# Recognition of a BrnT Family Toxin by an Antibody Fv: A Case Study

The target is a BrnT family toxin from Chloroflexota; BrnT proteins are the toxin halves of bacterial toxin–antitoxin pairs. The binder is an antibody Fv, made of a heavy-chain domain (VH) and a light-chain domain (VL). Every structure and every effect on binding described here is computed from structural models; none has been measured.

Target sequence: MWIEDLIWDDYNTEHIAWHQVERREVEEAVWGDVWFKKGPGKKRYYAYSQTREGRYLFVVLDREYDNYFYVVTARDMDDNDKRLYRRGRRR

Starting design: VH: QVQLVQSGAEVKKPGSSVKVSCKASGGTYSRLDISWVRQAPGQGLEWMGRIILLIARANYAQKFQGRVTITADKSTSTAYMELSSLRSEDTAVYYCARIVFSPDSDSDYFDYWGQGTLVTVSS VL: DIQMTQSPSSVSASVGDRVTITCRASQGISSYLAWYQQTPGKAPKLLIYAASTLQSGVPSRFSGSGSGTDFTLTISSLQPEDFATYYCQQDYSDPFTFGPGTKVDIK

In silico complex, binder last:
């Protein structure tokens, strides 16, 4: 899957801070070895990846035109997320 | 409440350019997306393109690619539409409209419209 | 591009009449359809989105239905302020496109 860039604003930067996630960590995860899953609706995608330091992140993205993606939220993976991530990467 | 206020009517000669402004006020969500839609006299609505104000990234209908430029100034919440190489058939009312995405309905729609800007192209 | 058509192109009606307007998409668009009302000299006004969801402040005499390719706007009892042109618009994919409009005139 192709991502041209991520869309950031003050709202979503502050929102992910509630999960103790920094913009830098989402950038590392998304531009690294990432596994994407299509979410519900016409825009929603889920990204499963790790930061450079190995932190497991789950990122919710909304696809805009020209493959720009708005970062809706980001948090640590729970055990179920890690299970899906490991299975997805084997494909 | 969101308001969209457009610049005033213009009379232009063929071959010239026009730049219409659209100032948004009242919204606090920074994901503001503005479309431009025109309506020739007695005709229907024609979507020209859109811009996400925050990143100033525009997307255009193919019919207008190469003649239209949509820009934004996020500090003033203002979008601009410039149409070049004007012809008499470009005589129309030009509207800006806010695109809203509703996650609950998974829908994009134009909930607020500017008052329109009449552009008349005549020799 | 997804082409939108509307029927009828115009209708003459009296206050109190039930008016039904149809909209057809050139491909399936699920429920990604909106309806707009435009009175002469004014900007369009959103009535309905997601095929059937009424926008806040829009009178309950307006209703929408349909999915896939065929959609309907109904005005259950026409009022004097409802004489206008009605446009459908798909939001399934870029470019978003409008129908050609249906003019509702006083009889």
């Amino acid at each position: 899957m192709w991502i041209e860039d991520l869309i950031w604003d003050d709202y979503n930067t502050e929102h992910i801070a509630w999960h103790q996630v920094e913009r830098r960590e989402v950038e590392e995860a998304v531009w690294g070895d990432v596994w994407f899953k299509k979410g519900p609706g016409k825009k929603r995608y889920y990204a499963y990846s790790q930061t450079r330091e190995g932190r497991y992140l789950f990122v919710v993205l909304d696809r805009e035109y020209d493959n720009y993606f708005y970062v809706v939220t980001a948090r640590d993976m729970d055990d179920n997320d890690k299970r899906l991530y490991r299975r997805g990467r084997r494909r | 409440q969101v308001q969209l206020v457009q610049s005033g009517a213009e009379v232009k000669k063929p071959g010239s350019s026009v730049k219409v402004s659209c100032k948004a006020s009242g919204g606090t969500y920074s994901r503001l997306d503005i479309s431009w839609v025109r309506q020739a006299p007695g005709q229907g609505l024609e979507w020209m393109g859109r811009i996400i104000l925050l990143i100033a990234r525009a997307n255009y209908a193919q019919k207008f690619q190469g003649r239209v430029t949509i820009t934004a100034d996020k500090s003033t919440s203002t979008a601009y539409m410039e149409l070049s190489s004007l012809r008499s058939e470009d005589t129309a009312v030009y509207y800006c409209a806010r695109i809203v995405f509703s996650p609950d309905s998974d829908s994009d729609y134009f909930d607020y419209w500017g008052q329109g800007t009449l552009v008349t192209v005549s020799s | 591009d997804i082409q939108m058509t509307q029927s009828p192109s115009s209708v003459s009606a009296s206050v109190g009449d039930r008016v039904t307007i149809t909209c057809r998409a050139s491909q399936g668009i699920s429920s990604y359809l909106a309806w707009y009302q435009q009175t002469p000299g004014k900007a369009p006004k959103l009535l309905i989105y997601a095929a059937s969801t009424l926008q806040s402040g829009v009178p309950s005499r307006f209703s929408g239905s349909g999915s896939g390719t065929d959609f309907t706007l109904t005005i259950s009892s026409l009022q004097p302020e409802d004489f206008a042109t009605y446009y459908c618009q798909q939001d399934y994919s870029d470019p978003f496109t409008f129908g050609p409009g249906t003019k509702v005139d006083i009889k």

Residues are numbered sequentially along each chain shown. In the starting model, VH covers most of the site. Its CDR-H2 loop lies over the target's strands, with Ile55 on Ile7 and Tyr68, Ile52 on Glu64 and Tyr65, and Arg57 in a salt bridge with Asp66. In CDR-H1, Arg31 pairs with the target's Asp62 and Glu64 but also sits near Lys43, a like charge. CDR-H3 brings Asp106 and Asp108 to the target's lysine loop, Lys42 and Lys43, where VL adds Tyr32 and Asp91. Each trial below mutates the best design so far, called the parent.

## CDR-H2 over the target's strands

Trial 1 combines VH Ile55→Met with VL Asp94→Phe, and predicted affinity is much lower. In the parent, Ile55 packs against the target's Ile7 and Tyr68, while VL Asp94 only grazes Tyr65. The variant's placement on the target is not reliably modelled, so its new contacts can't be read. Methionine is longer and more flexible than isoleucine and may fill the same space less well, but the two mutations came together and the loss can't be assigned to either. The parent stays.

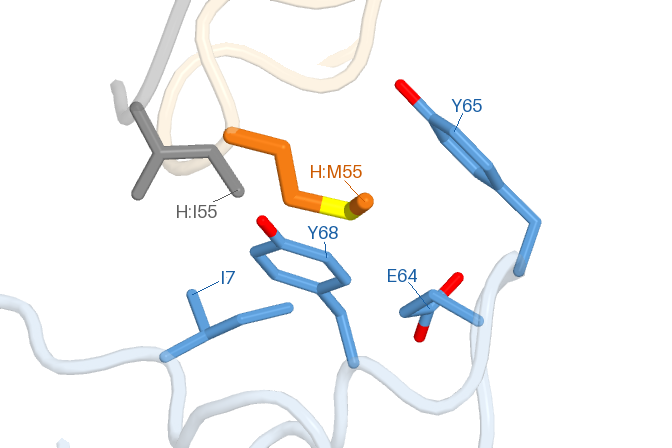
Close-up of VH Ile55→Met near the target's Ile7, Glu64, Tyr65 and Tyr68, with the old side chain in gray, the new one in orange and the target in blue. These views use one predicted model apiece and draw its polar contacts as dashes; the text counts only contacts that most of the models share.

Trial 2 makes one mutation, VH Arg50→Leu. Predicted affinity is lower, and the parent is kept. Arg50 lies against the target's Tyr65, near the acidic Glu64. Leucine could still offer a greasy surface to the tyrosine, but it gives up the positive charge, which probably matters beside an acid. The model gives no dependable position for the variant, so this remains an inference.

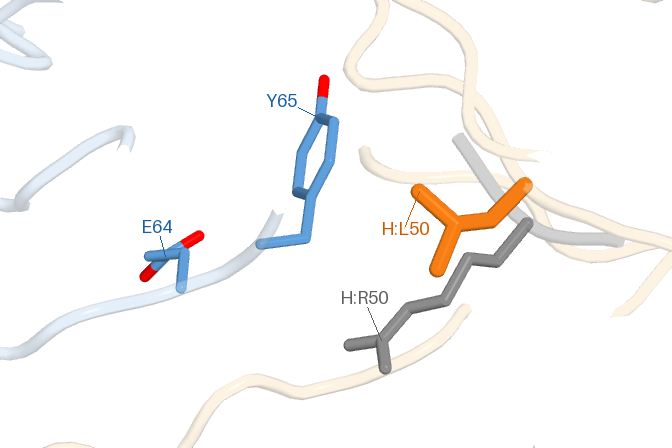
Close-up of VH Arg50→Leu beside the target's Glu64 and Tyr65.

In trial 3, VH Ile52→Thr is the only mutation, and it leaves predicted affinity much lower. Ile52 rests on the target's Glu64 and Tyr65, and its backbone hydrogen-bonds to Tyr65. Threonine is smaller and more polar, so it likely covers the tyrosine less well. Again the variant has no trustworthy pose, and the design does not change.

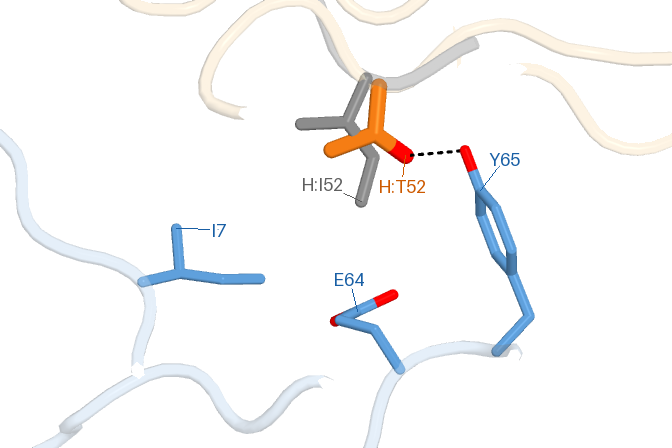
Close-up of VH Ile52→Thr near the target's Ile7, Glu64 and Tyr65.

Trial 4 pairs VH Arg50→Val with VL Tyr32→Ile; predicted affinity is much lower. Arg50 packs on the target's Tyr65, and VL Tyr32 packs on Lys42 at the other end of the site. Valine loses both reach and charge, and isoleucine loses the aromatic ring, so either could contribute. The trial can't separate them, and the variant's contacts are not resolved. The parent remains.

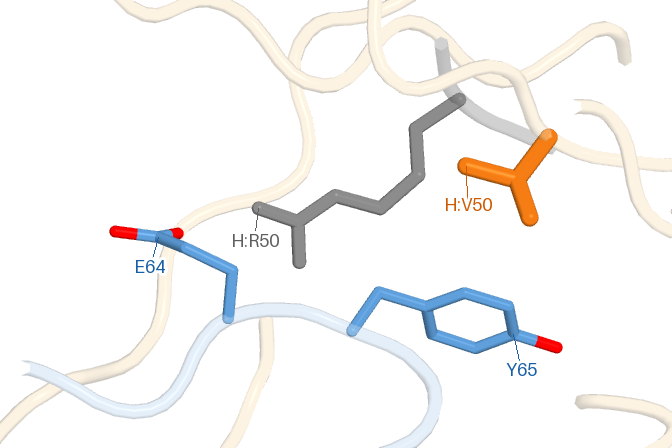
Close-up of VH Arg50→Val beside the target's Glu64 and Tyr65.

Trial 5 joins VH Arg57→Lys to VL Tyr92→Leu, and predicted affinity is higher, so both mutations carry forward. Lys57 keeps the salt bridge with the target's Asp66, the packing on Tyr68 and the backbone hydrogen bond to Tyr65, and it adds packing on Tyr65 and Asp66. Residue 92 of VL lies at the fringe of Lys42 before and after. The wider contact of Lys57 may help, but the gain belongs to the pair until a variant separates them.

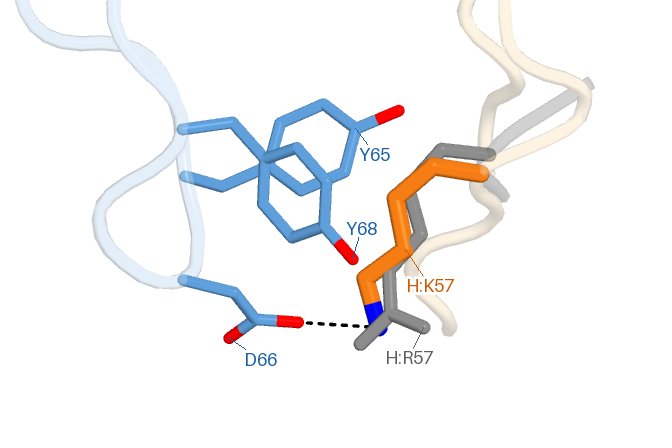
Close-up of VH Arg57→Lys near the target's Tyr65, Asp66 and Tyr68.

Trial 6 returns position 57 to arginine with VH Lys57→Arg and adds VH Phe101→Trp in CDR-H3. Predicted affinity is lower, and the parent stands. Arg57 holds Asp66 and Tyr68 but loses its backbone hydrogen bond and its packing on Tyr65. Trp101 keeps the old contact with the target's Lys43 and reaches Asp62 as well, while Leu54 gains packing on Ile7. The extra contacts evidently don't compensate; the bulk of tryptophan may disturb the fit, though the trial doesn't isolate it.

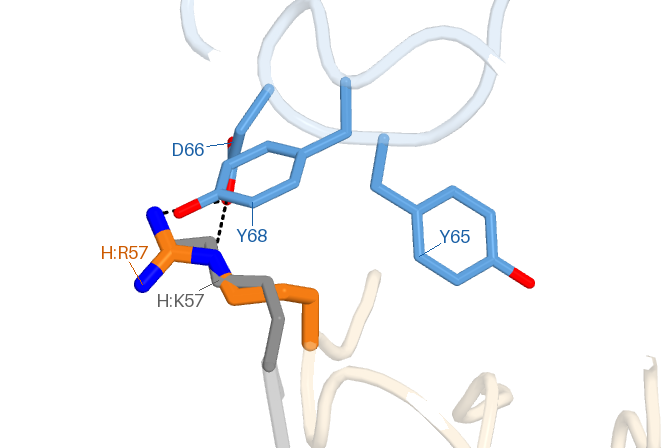
Close-up of VH Lys57→Arg near the target's Tyr65, Asp66 and Tyr68.

## CDR-H1 and the target's acidic residues

Trial 7 tests VH Arg31→Tyr, and predicted affinity is much lower. Arg31 forms salt bridges with the target's Asp62 and Glu64 and packs on Tyr70, at the price of sitting near Lys43. Tyrosine could still stack on an aromatic neighbor, but it carries no charge to answer the two acids, which is the likeliest reason for the loss. The variant's own pose is uncertain, and the parent is retained.

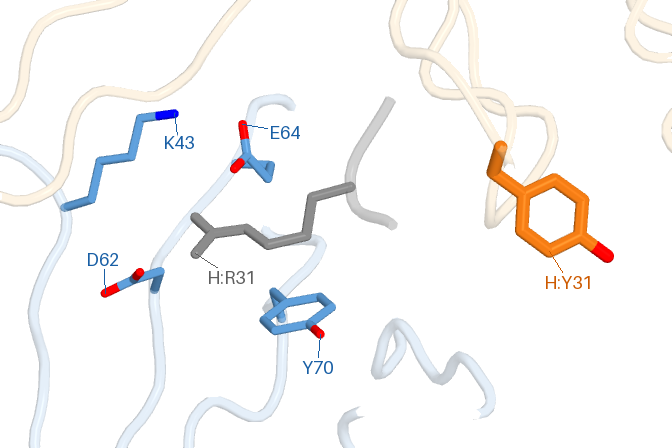
Close-up of VH Arg31→Tyr, with the variant laid onto the parent's pose, near the target's Lys43, Asp62, Glu64 and Tyr70.

Trial 8 replaces the neighboring residue, VH Ser30→Gly. Predicted affinity is much higher, and Gly30 joins the design. Ser30 makes only slight contact with the target's Asp9. With glycine, the backbone at position 30 hydrogen-bonds to Asp10, and the adjacent Tyr29 now packs on Asp10 and Tyr11 and hydrogen-bonds to Glu14. Asp33 also no longer sits close to Glu64, a like charge. Glycine has no side chain, which probably lets this loop come closer to the target.

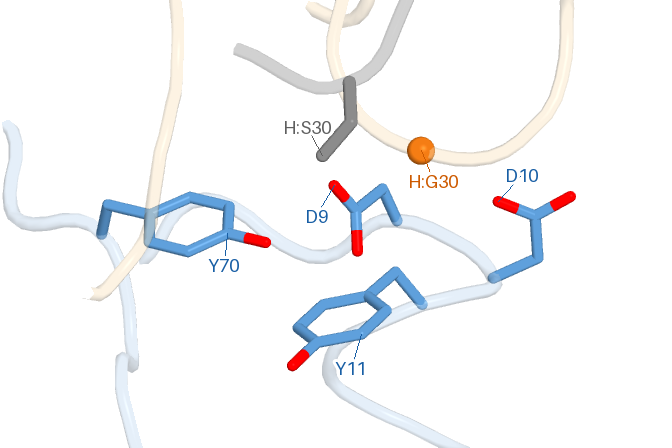
Close-up of VH Ser30→Gly near the target's Asp9, Asp10, Tyr11 and Tyr70.

## CDR-H3, CDR-H2 and the target's aromatic patch

Trial 9 moves to CDR-H3 with VH Pro103→Gly, and predicted affinity is much lower. Pro103 packs on the target's Tyr11, and its backbone hydrogen-bonds to Arg44; Gly103 keeps neither contact. The change is felt in CDR-H1 too, where Tyr29 loses Glu14, Gly30 loses Asp10, and Asp33 is again near Glu64. A new salt bridge from Arg31 to Asp62 doesn't make up for this. Glycine is flexible where proline is rigid, so the loop may no longer hold its shape. Pro103 stays.

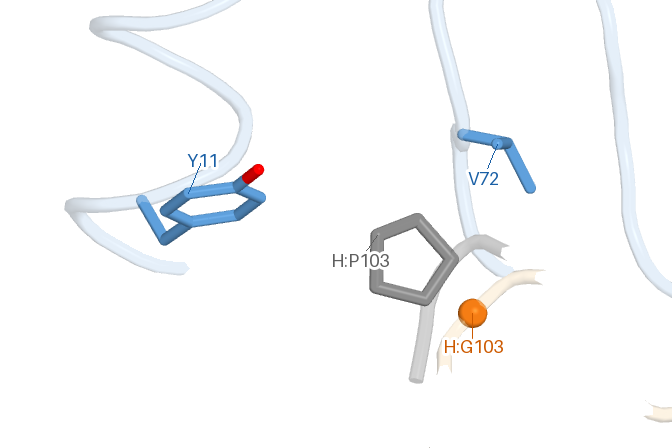
Close-up of VH Pro103→Gly near the target's Tyr11 and Val72.

Trial 10 comes back to CDR-H2 with VH Ile55→Gly; predicted affinity is much lower. The isoleucine's packing on the target's Ile7 and Tyr68 disappears, since glycine has no side chain to supply it. Gly30 loses its hydrogen bond to Asp10, and Lys57 its packing on Tyr65 and Asp66. Arg50 picks up a salt bridge with Glu64, which is not enough to offset the missing greasy contact. The parent is unchanged.

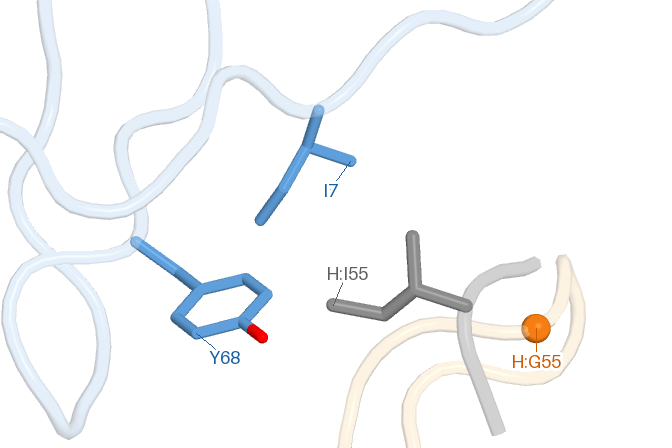
Close-up of VH Ile55→Gly near the target's Ile7 and Tyr68.

Trial 11 changes two CDR-H3 residues together, VH Phe101→Leu and VH Pro103→Thr. Predicted affinity is lower, and neither is kept. Phe101 packs on the target's Tyr70 in the parent, whereas Leu101 makes no lasting contact, plausibly because it lacks the flat ring. Thr103 retains the backbone hydrogen bond to Arg44 but packs on Val72 instead of Tyr11. Gly30 also loses Asp10. The two mutations share the loss.

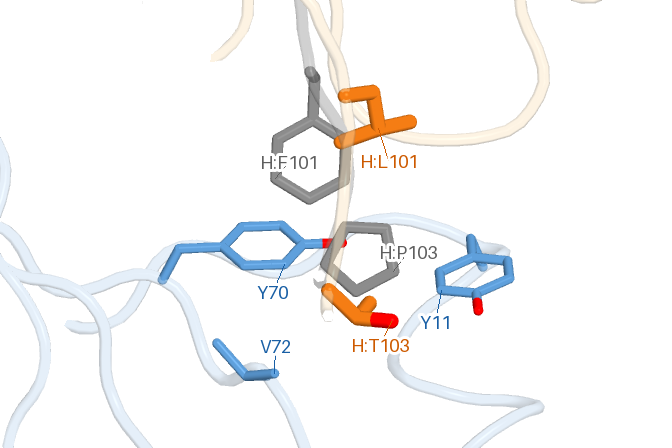
Close-up of VH Phe101→Leu and Pro103→Thr near the target's Tyr11, Tyr70 and Val72.

## The Asp9 and Lys42 edges

Trial 12 combines VH Leu54→Gln with VL Ser31→Asn, and predicted affinity is higher; both are carried forward. Residue 54 packs on the target's Asp9 with either side chain, and VL residue 31 has no steady target contact in either form. Arg31 of VH gains packing on Asp9. A polar glutamine probably suits an acidic neighbor better than a greasy leucine does, but the trial doesn't separate the two mutations.

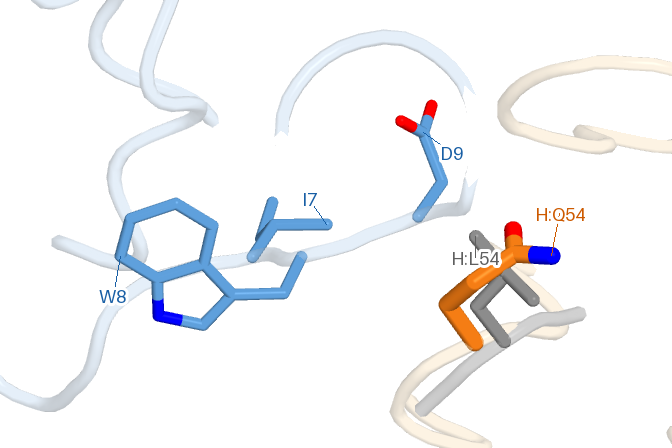
Close-up of VH Leu54→Gln near the target's Ile7, Trp8 and Asp9.

In trial 13 the mutation is VL Tyr32→Arg, and predicted affinity is about the same, so the parent stays. The tyrosine side chain packs on the target's Lys42 and hydrogen-bonds to that residue's backbone. Arginine still packs there but sets one positive charge near another, and VL Leu92 loses its packing on Lys42. These changes look unfavorable, and the contacts don't explain why the prediction barely moves.

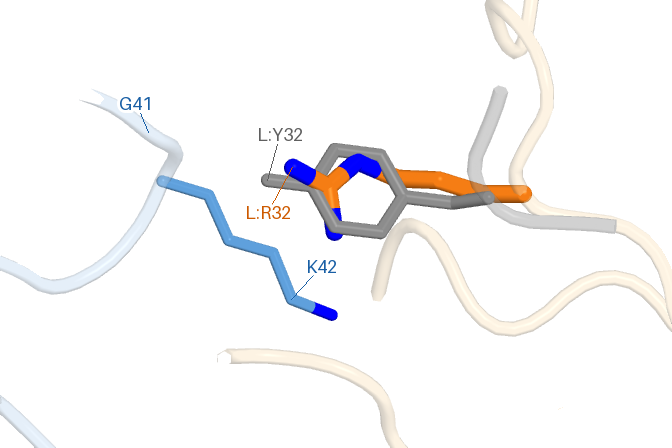
Close-up of VL Tyr32→Arg near the target's Gly41 and Lys42.

Trial 14 pairs VH Tyr29→Leu with VH Gln54→Leu, which undoes an earlier mutation. Predicted affinity is much lower. Tyr29 packs on the target's Asp10, Tyr11 and Glu14 and hydrogen-bonds to Glu14; Leu29 makes no steady contact, and it has no polar group with which to replace that bond. Leu54 still packs on Asp9, but Gly30 loses Asp10 and Arg31 loses Asp9. A new salt bridge between VL Asp91 and Lys42 doesn't rescue the variant. The contacts point toward Tyr29, though the mutations were made together. The parent is kept.

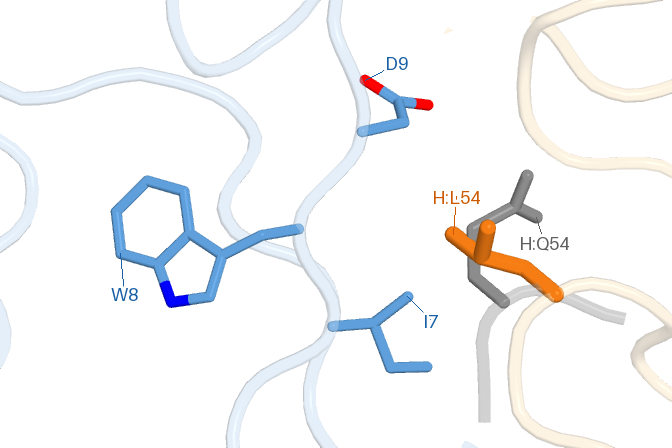
Close-up of VH Gln54→Leu near the target's Ile7, Trp8 and Asp9.

## Arg31, Lys57 and Asn59

Trial 15 makes VH Lys57→Arg alone, and predicted affinity is about the same. Arg57 keeps its backbone hydrogen bond to the target's Tyr65 and its packing on Tyr68, but loses the salt bridge with Asp66 and the packing on Tyr65 and Asp66. VL Leu92 also lets go of Lys42. Both side chains are long and positively charged, which may be why the swap is tolerated. Lys57 remains in the parent.

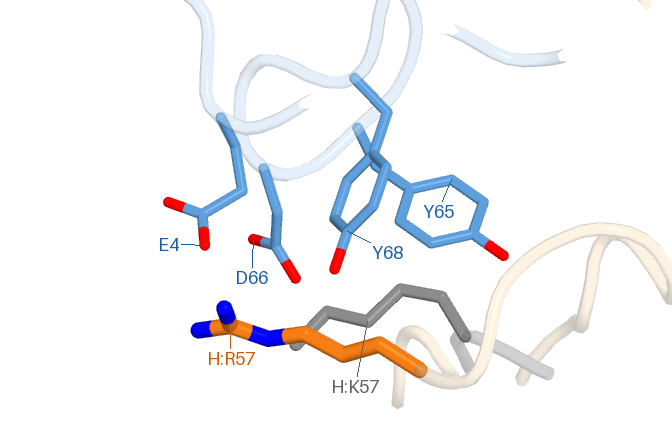
Close-up of VH Lys57→Arg near the target's Glu4, Tyr65, Asp66 and Tyr68.

Trial 16 joins VH Arg31→Leu to VH Asp106→Asn, and predicted affinity is much lower. Arg31 has a salt bridge with the target's Glu64, packs on Asp9, Glu64 and Tyr70, and makes a backbone hydrogen bond to Asp9. The Asp106 side chain hydrogen-bonds to the backbone of Lys42 and packs on Lys42 and Lys43. Each mutation removes a charge that faces its opposite, a likely cost in both places, but the shares can't be divided. No reliable variant pose emerges, and the parent stays.

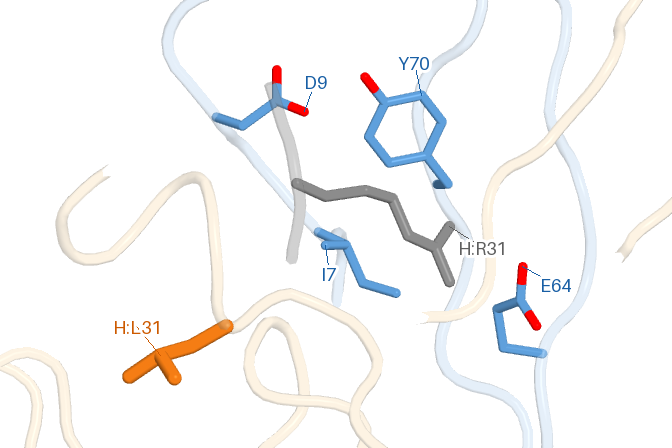
Close-up of VH Arg31→Leu, with the variant laid onto the parent's pose, near the target's Ile7, Asp9, Glu64 and Tyr70.

Trial 17 mutates VH Asn59→Gly, and predicted affinity is lower. Asn59 packs on the target's Tyr65, and Gly59 hardly reaches it, as expected when a side chain is removed. Arg31 loses its packing on Asp9 as well. Asn59 is retained.

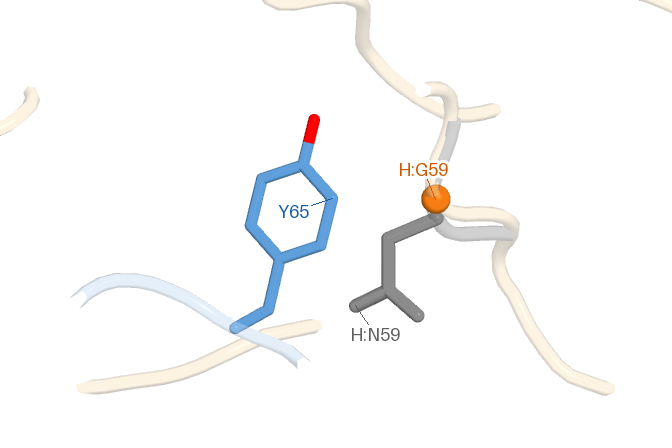
Close-up of VH Asn59→Gly beside the target's Tyr65.

The best design is therefore the parent that came out of trial 12. It differs from the start by Ser30→Gly, Leu54→Gln and Arg57→Lys in VH, and by Ser31→Asn and Tyr92→Leu in VL. Its predicted affinity is much higher than that of the starting design.

Final design: VH: QVQLVQSGAEVKKPGSSVKVSCKASGGTYGRLDISWVRQAPGQGLEWMGRIILQIAKANYAQKFQGRVTITADKSTSTAYMELSSLRSEDTAVYYCARIVFSPDSDSDYFDYWGQGTLVTVSS VL: DIQMTQSPSSVSASVGDRVTITCRASQGISNYLAWYQQTPGKAPKLLIYAASTLQSGVPSRFSGSGSGTDFTLTISSLQPEDFATYYCQQDLSDPFTFGPGTKVDIK

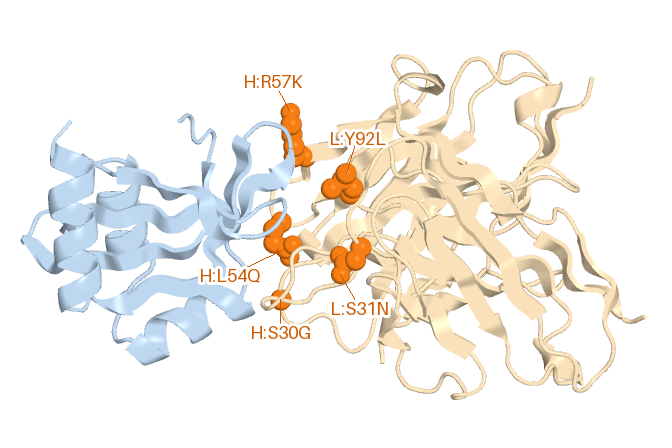
The whole final complex, with the target in pale blue, the binder in pale orange and the side chains that differ from the start as orange spheres.

## What this target wants from a binder

The predictions favor a binder whose VH carries most of the interface. In CDR-H2, they favor a branched greasy residue at 55, over Ile7 and Tyr68, and at 52, over Tyr65. Glycine at 55 and threonine at 52 each cost much on their own. Arginine is preferred to leucine at 50, and asparagine to glycine at 59, both against Tyr65. Position 57 accepts lysine or arginine. Glutamine at 54 may suit Asp9 better than leucine, but it was never tested alone.

In CDR-H1, the clearest single gain is glycine at 30, which goes with a closer fit of Tyr29 on Asp10, Tyr11 and Glu14. Arg31 answers the target's acids, and tyrosine there is strongly disfavored. In CDR-H3, proline at 103 is favored over glycine, and Phe101 looks useful against the aromatic patch, although its replacements always came with a second mutation. Asp106 suits the lysine loop, with the same reservation. On the VL side, position 32 takes tyrosine or arginine about equally well.

What the predictions warn against is losing positive charge near the target's acids, or removing side chains that cover its tyrosines and Ile7. A new contact elsewhere seldom makes up for either.